Swapping side chains on a minibinder against a RelE/ParE family toxin

A phenylalanine on one of the target's helices offers its aromatic ring to the binder, amid a site of leucines, acidic side chains and a loop containing a proline. The target is a RelE/ParE family toxin from a bacterial type II toxin-antitoxin system.

Target sequence: MRTFVVINENIQTQLDKDIKSALFDEEVRLLIAFWKTEIEEIGFDDYLISDLAQSLDDHRLSKDRQGERSITLNPKGGRLIYKYFKGKVTVKVIKISPDHNYS

Starting binder, 93 residues: SIEELAEALREVFNDLSAYLSKKGDVEISYSISPKGNKLVVHLVVRKKGKSYEVNIKFRYDPDVEDLDEAVDQAAEKFVAYVIIGVWKLEKQQ

Folding the sequences together gives this model.
């Protein structure tokens, strides 16, 4: 069954603003697109054990973000936060933050 | 053929390596190993005595896949892993 990765337009718009403000470099678009494509091609379970997930430091979050996961987007601490909905086979991107303070 | 893809990728990866090594202040090396309908690209990114290595795997069936599309897809993977490598080498451990 194919995994979908959803990035809603409001999140994309904020990313565009953050890139324009130089809080992210342009190349982060490539990384996010590649991350989405790989998950959709191999499925979420295989992605979680992949070299890509390990390289991006994919890990579970806790407390106020319990059930959510994070990947690292740059050395400055940029994060993509998402949740996997197993019943819908869907990864939903919740936030793309230019720094590690994503509360 | 897989050999045609490998030849095309050497040209593209050489150009990408030159551009990305300058932009990321890293050294990039790679090798391409064709085996049947697969290519394995061993990518190494180096900076200041540290290295990031990955084997990037591609499948190419010339009977069903367009060569130019295969090259574009492989180029995208190559760039993505170089970007990751640059970050890994800058991240504190």
């Amino acid at each position: 069954m194919r995994t979908f990765v959803v990035i809603n337009e409001n999140i994309q718009t904020q990313l565009d603003k953050d890139i324009k403000s130089a809080l992210f470099d342009e190349e982060v678009r490539l990384l996010i697109a590649f991350w989405k494509t790989e998950i959709e091609e191999i499925g979420f379970d295989d992605y979680l054990i992949s070299d890509l997930a390990q390289s991006l430091d994919d890990h579970r979050l806790s407390k106020d973000r319990q059930g959510e996961r994070s990947i690292t987007l740059n050395p400055k601490g940029g994060r993509l936060i998402y949740k996997y909905f197993k019943g819908k086979v869907t990864v939903k991107v919740i936030k793309i933050s230019p720094d590690h303070n994503y509360s | 053929s897989i050999e045609e893809l490998a030849e095309a990728l050497r040209e593209v990866f050489n150009d990408l390596s030159a551009y990305l090594s300058k932009k990321g202040d890293v050294e990039i090396s790679y090798s391409i190993s064709p085996k049947g309908n697969k290519l394995v690209v061993h990518l190494v990114v180096r900076k200041k005595g540290k290295s990031y290595e990955v084997n990037i795997k591609f499948r190419y069936d010339p009977d069903v896949e367009d060569l130019d599309e295969a090259v574009d897809q492989a180029a995208e993977k190559f760039v993505a892993y170089v970007i990751i490598g640059v970050w890994k080498l800058e991240k504190q451990q």

The binder lays its second helix across the site, with Lys77, Ala80 and Tyr81 gathered around that ring, the target's Phe34. Each step applies one or two swaps to the best design so far. All structures and binding effects described here, however believable, are computed and not measured.

1. Tyr81Trp replaces a binder tyrosine that rests against the target's Phe34. The modelled interaction gets stronger, and the swap is carried forward. Tryptophan keeps that contact and also reaches the target's Asp51, Leu52 and Ser55, so its larger ring system probably helps by spanning the space between two target helices.

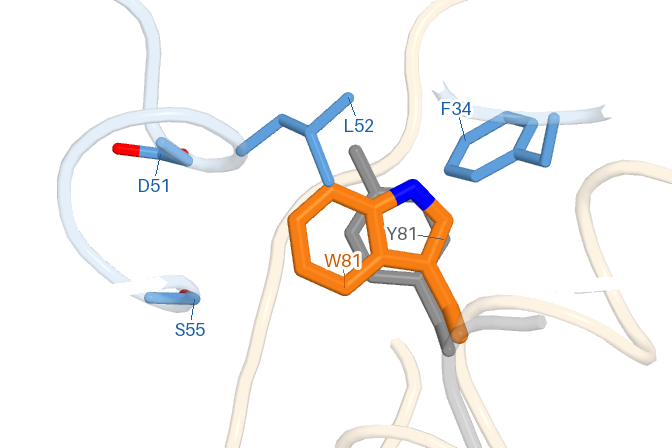
Tyr81Trp beside target Phe34, Asp51, Leu52 and Ser55, with the old side chain in gray, the new one in orange and target residues in blue. Dashes in these pictures mark polar contacts in a single prediction; the text follows the consensus of the predictions, so the two can differ.

2. Tyr52Leu+Val79Met changes a third-strand tyrosine that hydrogen-bonds to target Ser55 and a second-helix valine that touches target Leu30. Predicted affinity is about the same, and neither swap is kept. Both new side chains only graze those partners, which suggests that neither original contact is essential.

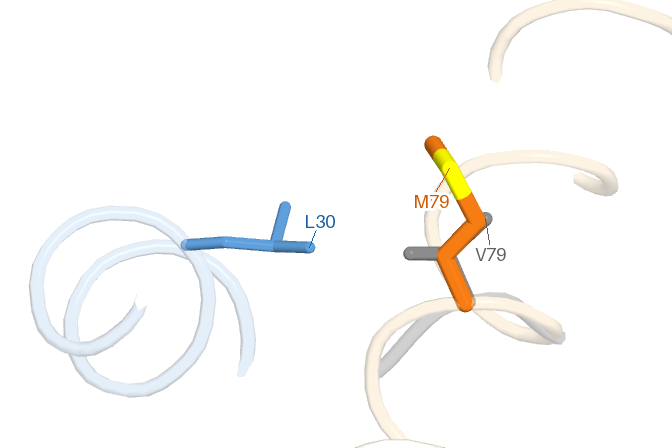
Val79Met next to the target's Leu30.

3. Lys91Ala trims a lysine near the end of the second helix that has no lasting contact with the target. The swap is predicted to be tolerated but is not adopted. Alanine makes no lasting contact either. Elsewhere, target Glu27 loses its hydrogen bond and packing with binder Trp87 and gains a salt bridge to binder Lys23, changes that may offset each other.

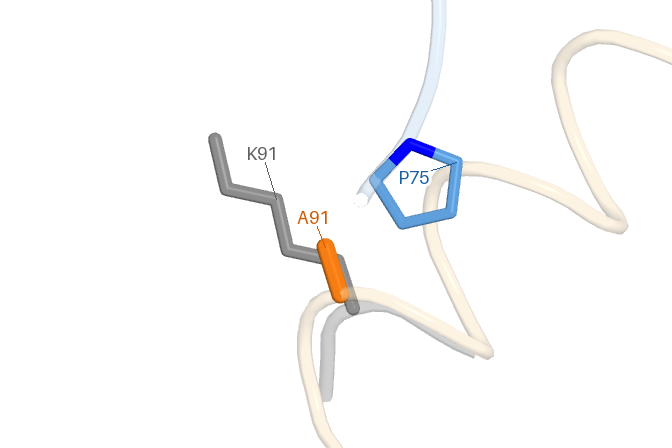
Lys91Ala with the target's Pro75.

4. Trp81Val+Trp87Tyr exchanges both tryptophans of the second helix. Trp81 covers target Phe34, Asp51, Leu52 and Ser55, while Trp87 hydrogen-bonds to target Glu27 and lies against it, Val28, Leu31 and the loop from Leu73 to Pro75. By the model, this variant is far less likely to bind, and it is dropped. No reliable bound arrangement emerges. Valine is probably too short to do the work of Trp81, though either swap could contribute.

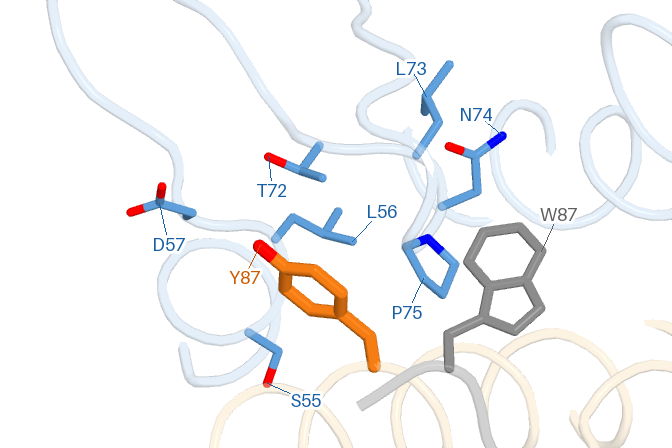
Trp87Tyr with target residues Ser55 to Asp57 and Thr72 to Pro75.

5. Glu76Asp+Val79Ile shortens a second-helix glutamate with no regular partner and enlarges the valine on target Leu30. Predicted binding is essentially unchanged, so the best design so far stands. Isoleucine stays on Leu30 and aspartate just brushes it. Binder Trp87 again lets go of target Glu27, hinting that this hydrogen bond is worth little.

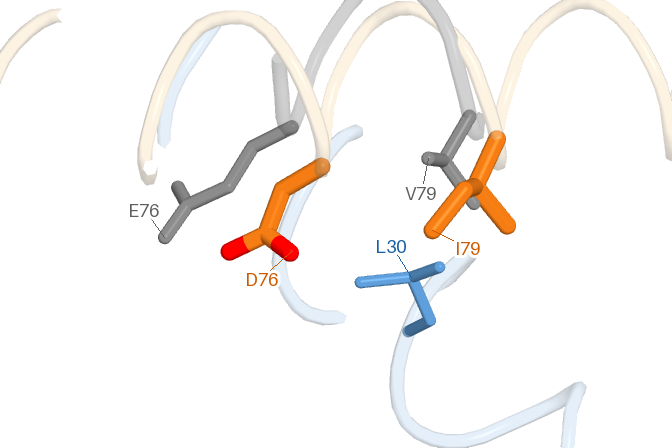
Val79Ile and Glu76Asp near the target's Leu30.

6. Glu76Leu+Trp87Asn alters the same unengaged glutamate, along with the tryptophan that stretches from target Glu27 to the Pro75 loop. The pair is predicted to boost binding, and both swaps are kept. Asn87 hydrogen-bonds to the backbone of target Leu73 and sits against Pro75, while Leu76 lightly touches target Leu30. Binder Tyr52 and Ile84 gain packing with target Ser55 and Phe34, respectively, and binder Lys88 loses a hydrogen bond to the Ser55 backbone. A small amide may suit the loop's exposed backbone better than a bulky ring, but the two swaps' contributions cannot be separated.

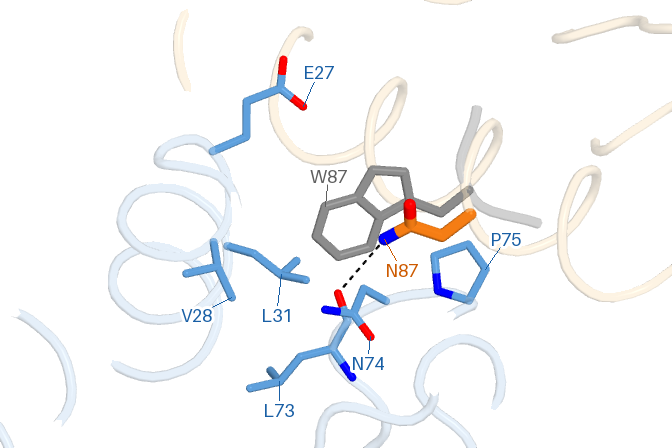
Trp87Asn among target Glu27, Val28, Leu31, Leu73, Asn74 and Pro75.

7. Trp81Phe+Ile84Leu changes the tryptophan now on target Phe34, Asp51 and Leu52, and the isoleucine one helical turn away that touches target Leu31 and Phe34. Predicted affinity is much lower, and the pair is discarded. Phe81 retains the tryptophan's partners, Leu84 keeps Leu31 but trades Phe34 for target Ser55 and Leu56, and binder Leu76 settles onto target Leu30. These contacts do not explain so large a loss. A smaller ring or a differently branched side chain may fit the same surface less snugly.

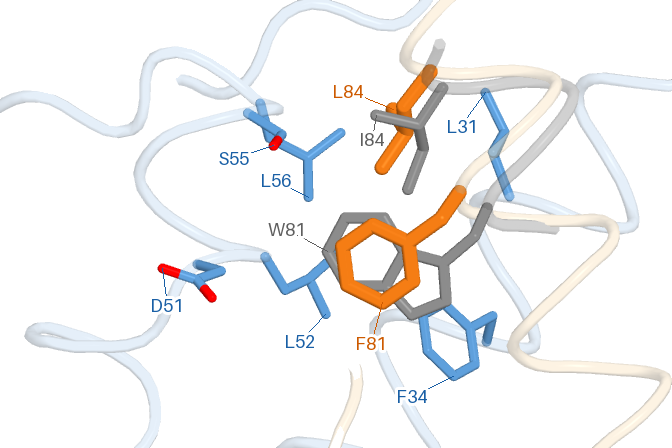
Ile84Leu and Trp81Phe with target Leu31, Phe34, Asp51, Leu52, Ser55 and Leu56.

8. Lys77Leu+Ile84Tyr removes a lysine that lies along target Phe34 and forms a salt bridge with target Glu38, and puts a ring in place of the isoleucine on Leu31 and Phe34. The combination is predicted to be severely damaging and is not kept. The model cannot place the binder with confidence. Tyrosine may crowd the space that isoleucine fills, and losing the charge pair may add to the cost.

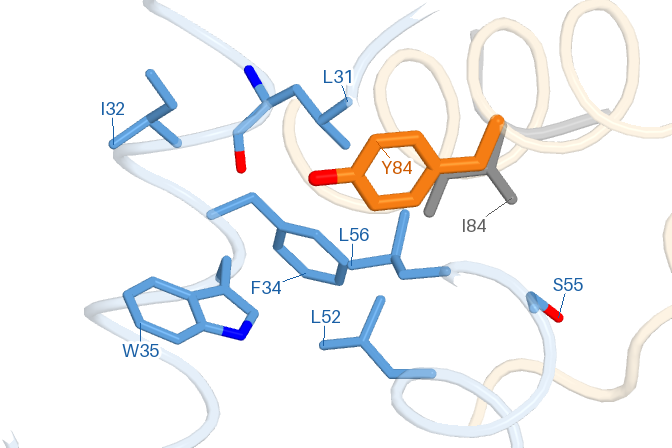
Ile84Tyr, laid onto the earlier design's pose, with target Leu31, Ile32, Phe34, Trp35, Leu52, Ser55 and Leu56.

9. Trp81His+Ile84Trp acts on two binder residues that share target Phe34, shrinking the first and enlarging the second. The modelled interaction gets far weaker, and both swaps are set aside. With no dependable complex to inspect, a reasonable guess is that histidine offers too little nonpolar surface, that tryptophan is too bulky at position 84, or both.

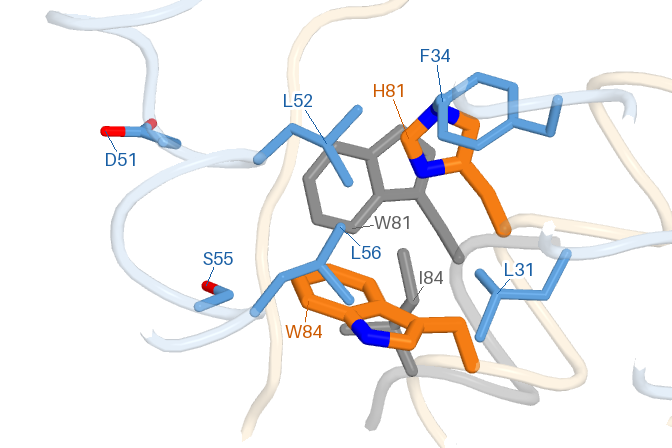
Ile84Trp and Trp81His with target Leu31, Phe34, Asp51, Leu52, Ser55 and Leu56.

10. Asn55Asp adds a negative charge on the binder's third strand, at a position with no persistent target contact. The swap is predicted to be neutral and is left out. Aspartate finds no partner either, so the charge presumably lies too far from the target to matter.

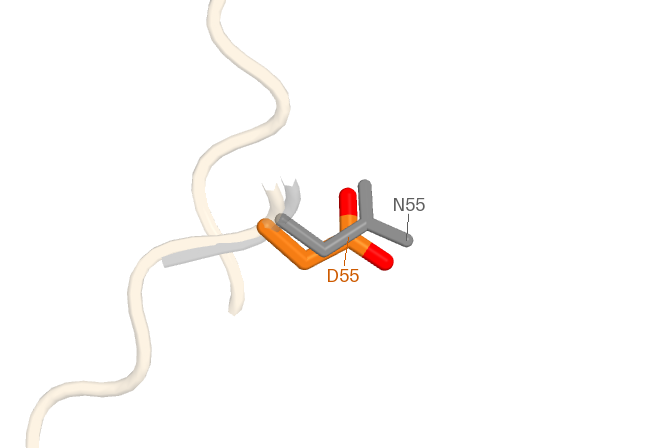
Asn55Asp on the binder, with no target residue near enough to draw.

11. Lys35Asp+Val54Ile reverses the charge of a first-strand lysine that does not engage the target and extends a third-strand valine resting on target Asp51. By the model, the variant is about as likely to bind as before, and it is not retained. Asp35 remains unengaged and Ile54 keeps the valine's contact, so the extra carbon seems to add nothing.

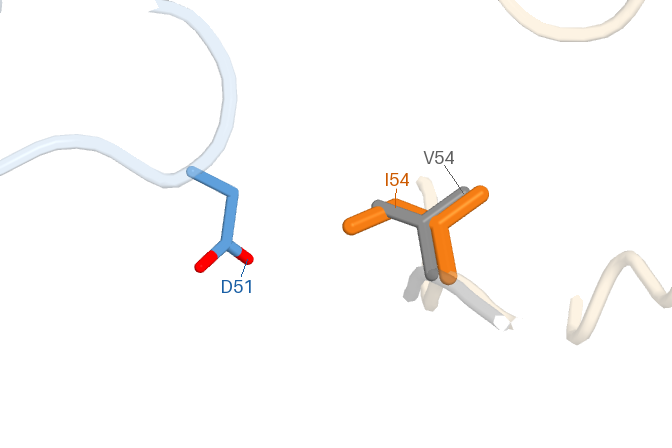
Val54Ile beside the target's Asp51.

12. Ile84Gln+Lys88Ser replaces the isoleucine on target Leu31 and Phe34 and a second-helix lysine that leans on target Ser55. The pair is predicted to diminish binding sharply and is rejected. The model yields no trustworthy placement. Burying a polar amide among hydrophobic side chains is generally costly and may be the cause, although serine also lacks the lysine's reach.

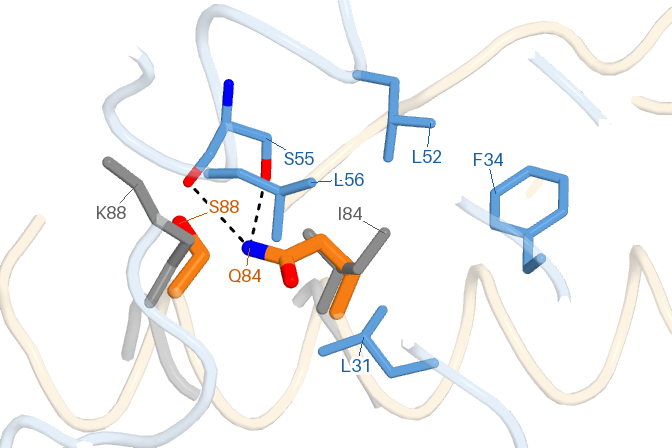
Ile84Gln and Lys88Ser with target Leu31, Phe34, Leu52, Ser55 and Leu56.

13. Gln92Leu makes the binder's penultimate residue hydrophobic, where glutamine has no stable contact with the target. Predicted affinity holds level, and the glutamine stays. Leucine gains no contact, probably because no target surface is within reach.

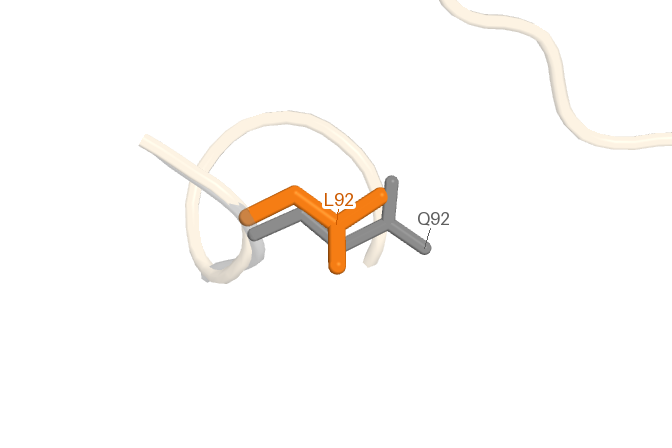
Gln92Leu, with no target residue close enough to show.

14. Gln73Arg places a positive charge earlier in the second helix, replacing another glutamine without a regular target partner. The modelled interaction is much the same, so the swap is not taken up. Although the site has acidic residues, arginine forms no lasting salt bridge, which may be why the charge brings no benefit.

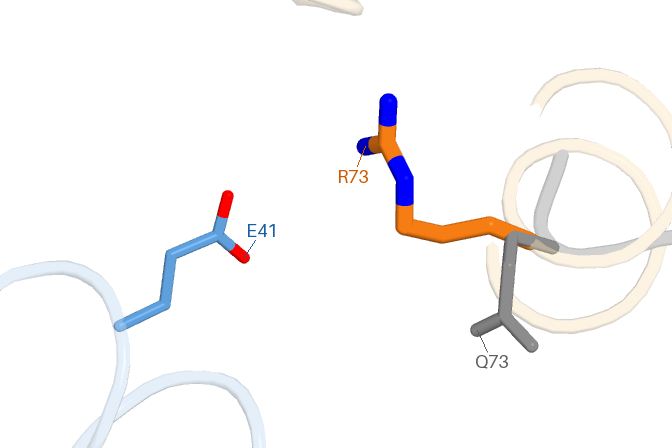
Gln73Arg with the target's Glu41.

15. Ala80Gly+Glu90Tyr removes a methyl group that touches target Phe34 and replaces a second-helix glutamate lying against target Pro75. Together the swaps are predicted to be advantageous, and both are carried forward. Gly80 only skims target Leu31 and Phe34, and Tyr90 rests on Pro75. Binder Leu76 now meets target Ala33 and Phe34, and binder Lys23 lies against target Glu27, while binder Tyr52 and Ile84 lose their packing with Ser55 and Phe34. Glycine may let the helix settle closer, and aromatic rings often stack well on proline, but neither swap is tested alone.

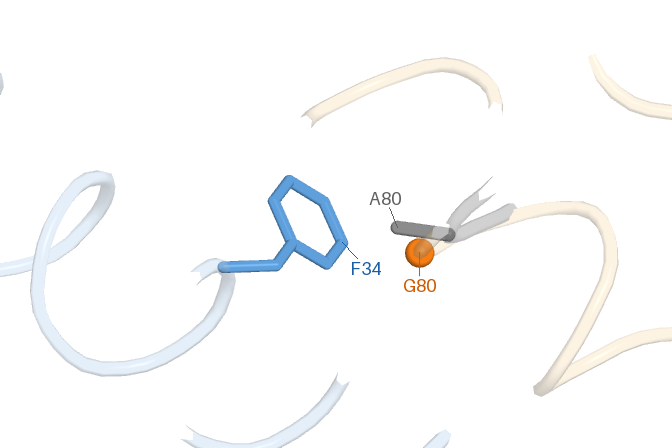
Ala80Gly facing the target's Phe34.

16. Asn87Asp+Tyr90Gln changes two binder residues on target Pro75, of which the asparagine also hydrogen-bonds to the backbone of target Leu73. Predicted affinity is lower, and neither swap is kept. Both new residues still touch Pro75, but the hydrogen bond disappears, as does the packing of binder Lys23 against target Glu27. Charged aspartate cannot donate a side-chain hydrogen bond and glutamine has no ring, so either swap could account for the decline.

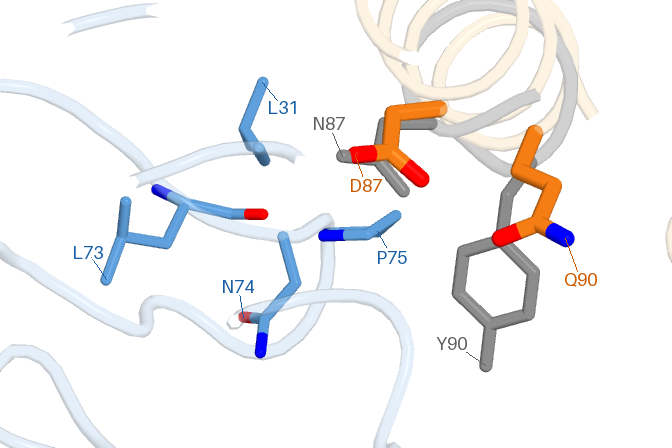
Asn87Asp and Tyr90Gln with target Leu31, Leu73, Asn74 and Pro75.

The best design overall carries Glu76Leu+Ala80Gly+Tyr81Trp+Trp87Asn+Glu90Tyr. Its predicted binding is far stronger than that of the starting design, and its interface is modelled with confidence.

Final sequence: SIEELAEALREVFNDLSAYLSKKGDVEISYSISPKGNKLVVHLVVRKKGKSYEVNIKFRYDPDVEDLDEAVDQAALKFVGWVIIGVNKLYKQQ

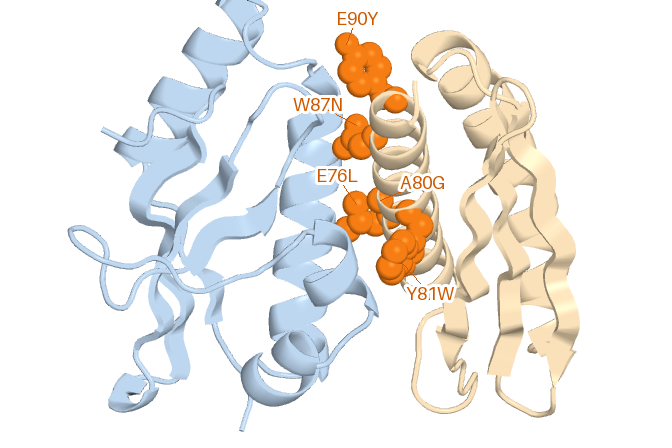
The whole final complex, with the target in pale blue, the binder in pale orange and the side chains that differ from the start as orange spheres.

Against this target, the predictions favor a helix that closely fits the hydrophobic surface around Phe34 and Leu31. The clearest preference is for tryptophan at binder position 81, linking target Phe34 to Asp51, Leu52 and Ser55. Isoleucine appears best at position 84, where it finishes against target Leu31 and Leu56. Binder Leu76, Val79 and Ile83 extend the nonpolar face, and glycine is accommodated at position 80. At the target's loop, the favored combination is asparagine at binder position 87 for the Leu73 backbone and an aromatic ring at position 90 for Pro75.

Polar side chains line the rim of the final model: binder Tyr19 and Lys23 engage target Glu27, binder Lys77 now pairs with target Glu41, and binder Lys88 hydrogen-bonds to the backbone of target Ser55. Swaps away from the interface make little predicted difference. The predictions argue against shrinking Trp81, making Ile84 bulkier, polar or differently branched, and giving up the amide and ring at the loop, with the caution that each of these losses comes from paired swaps.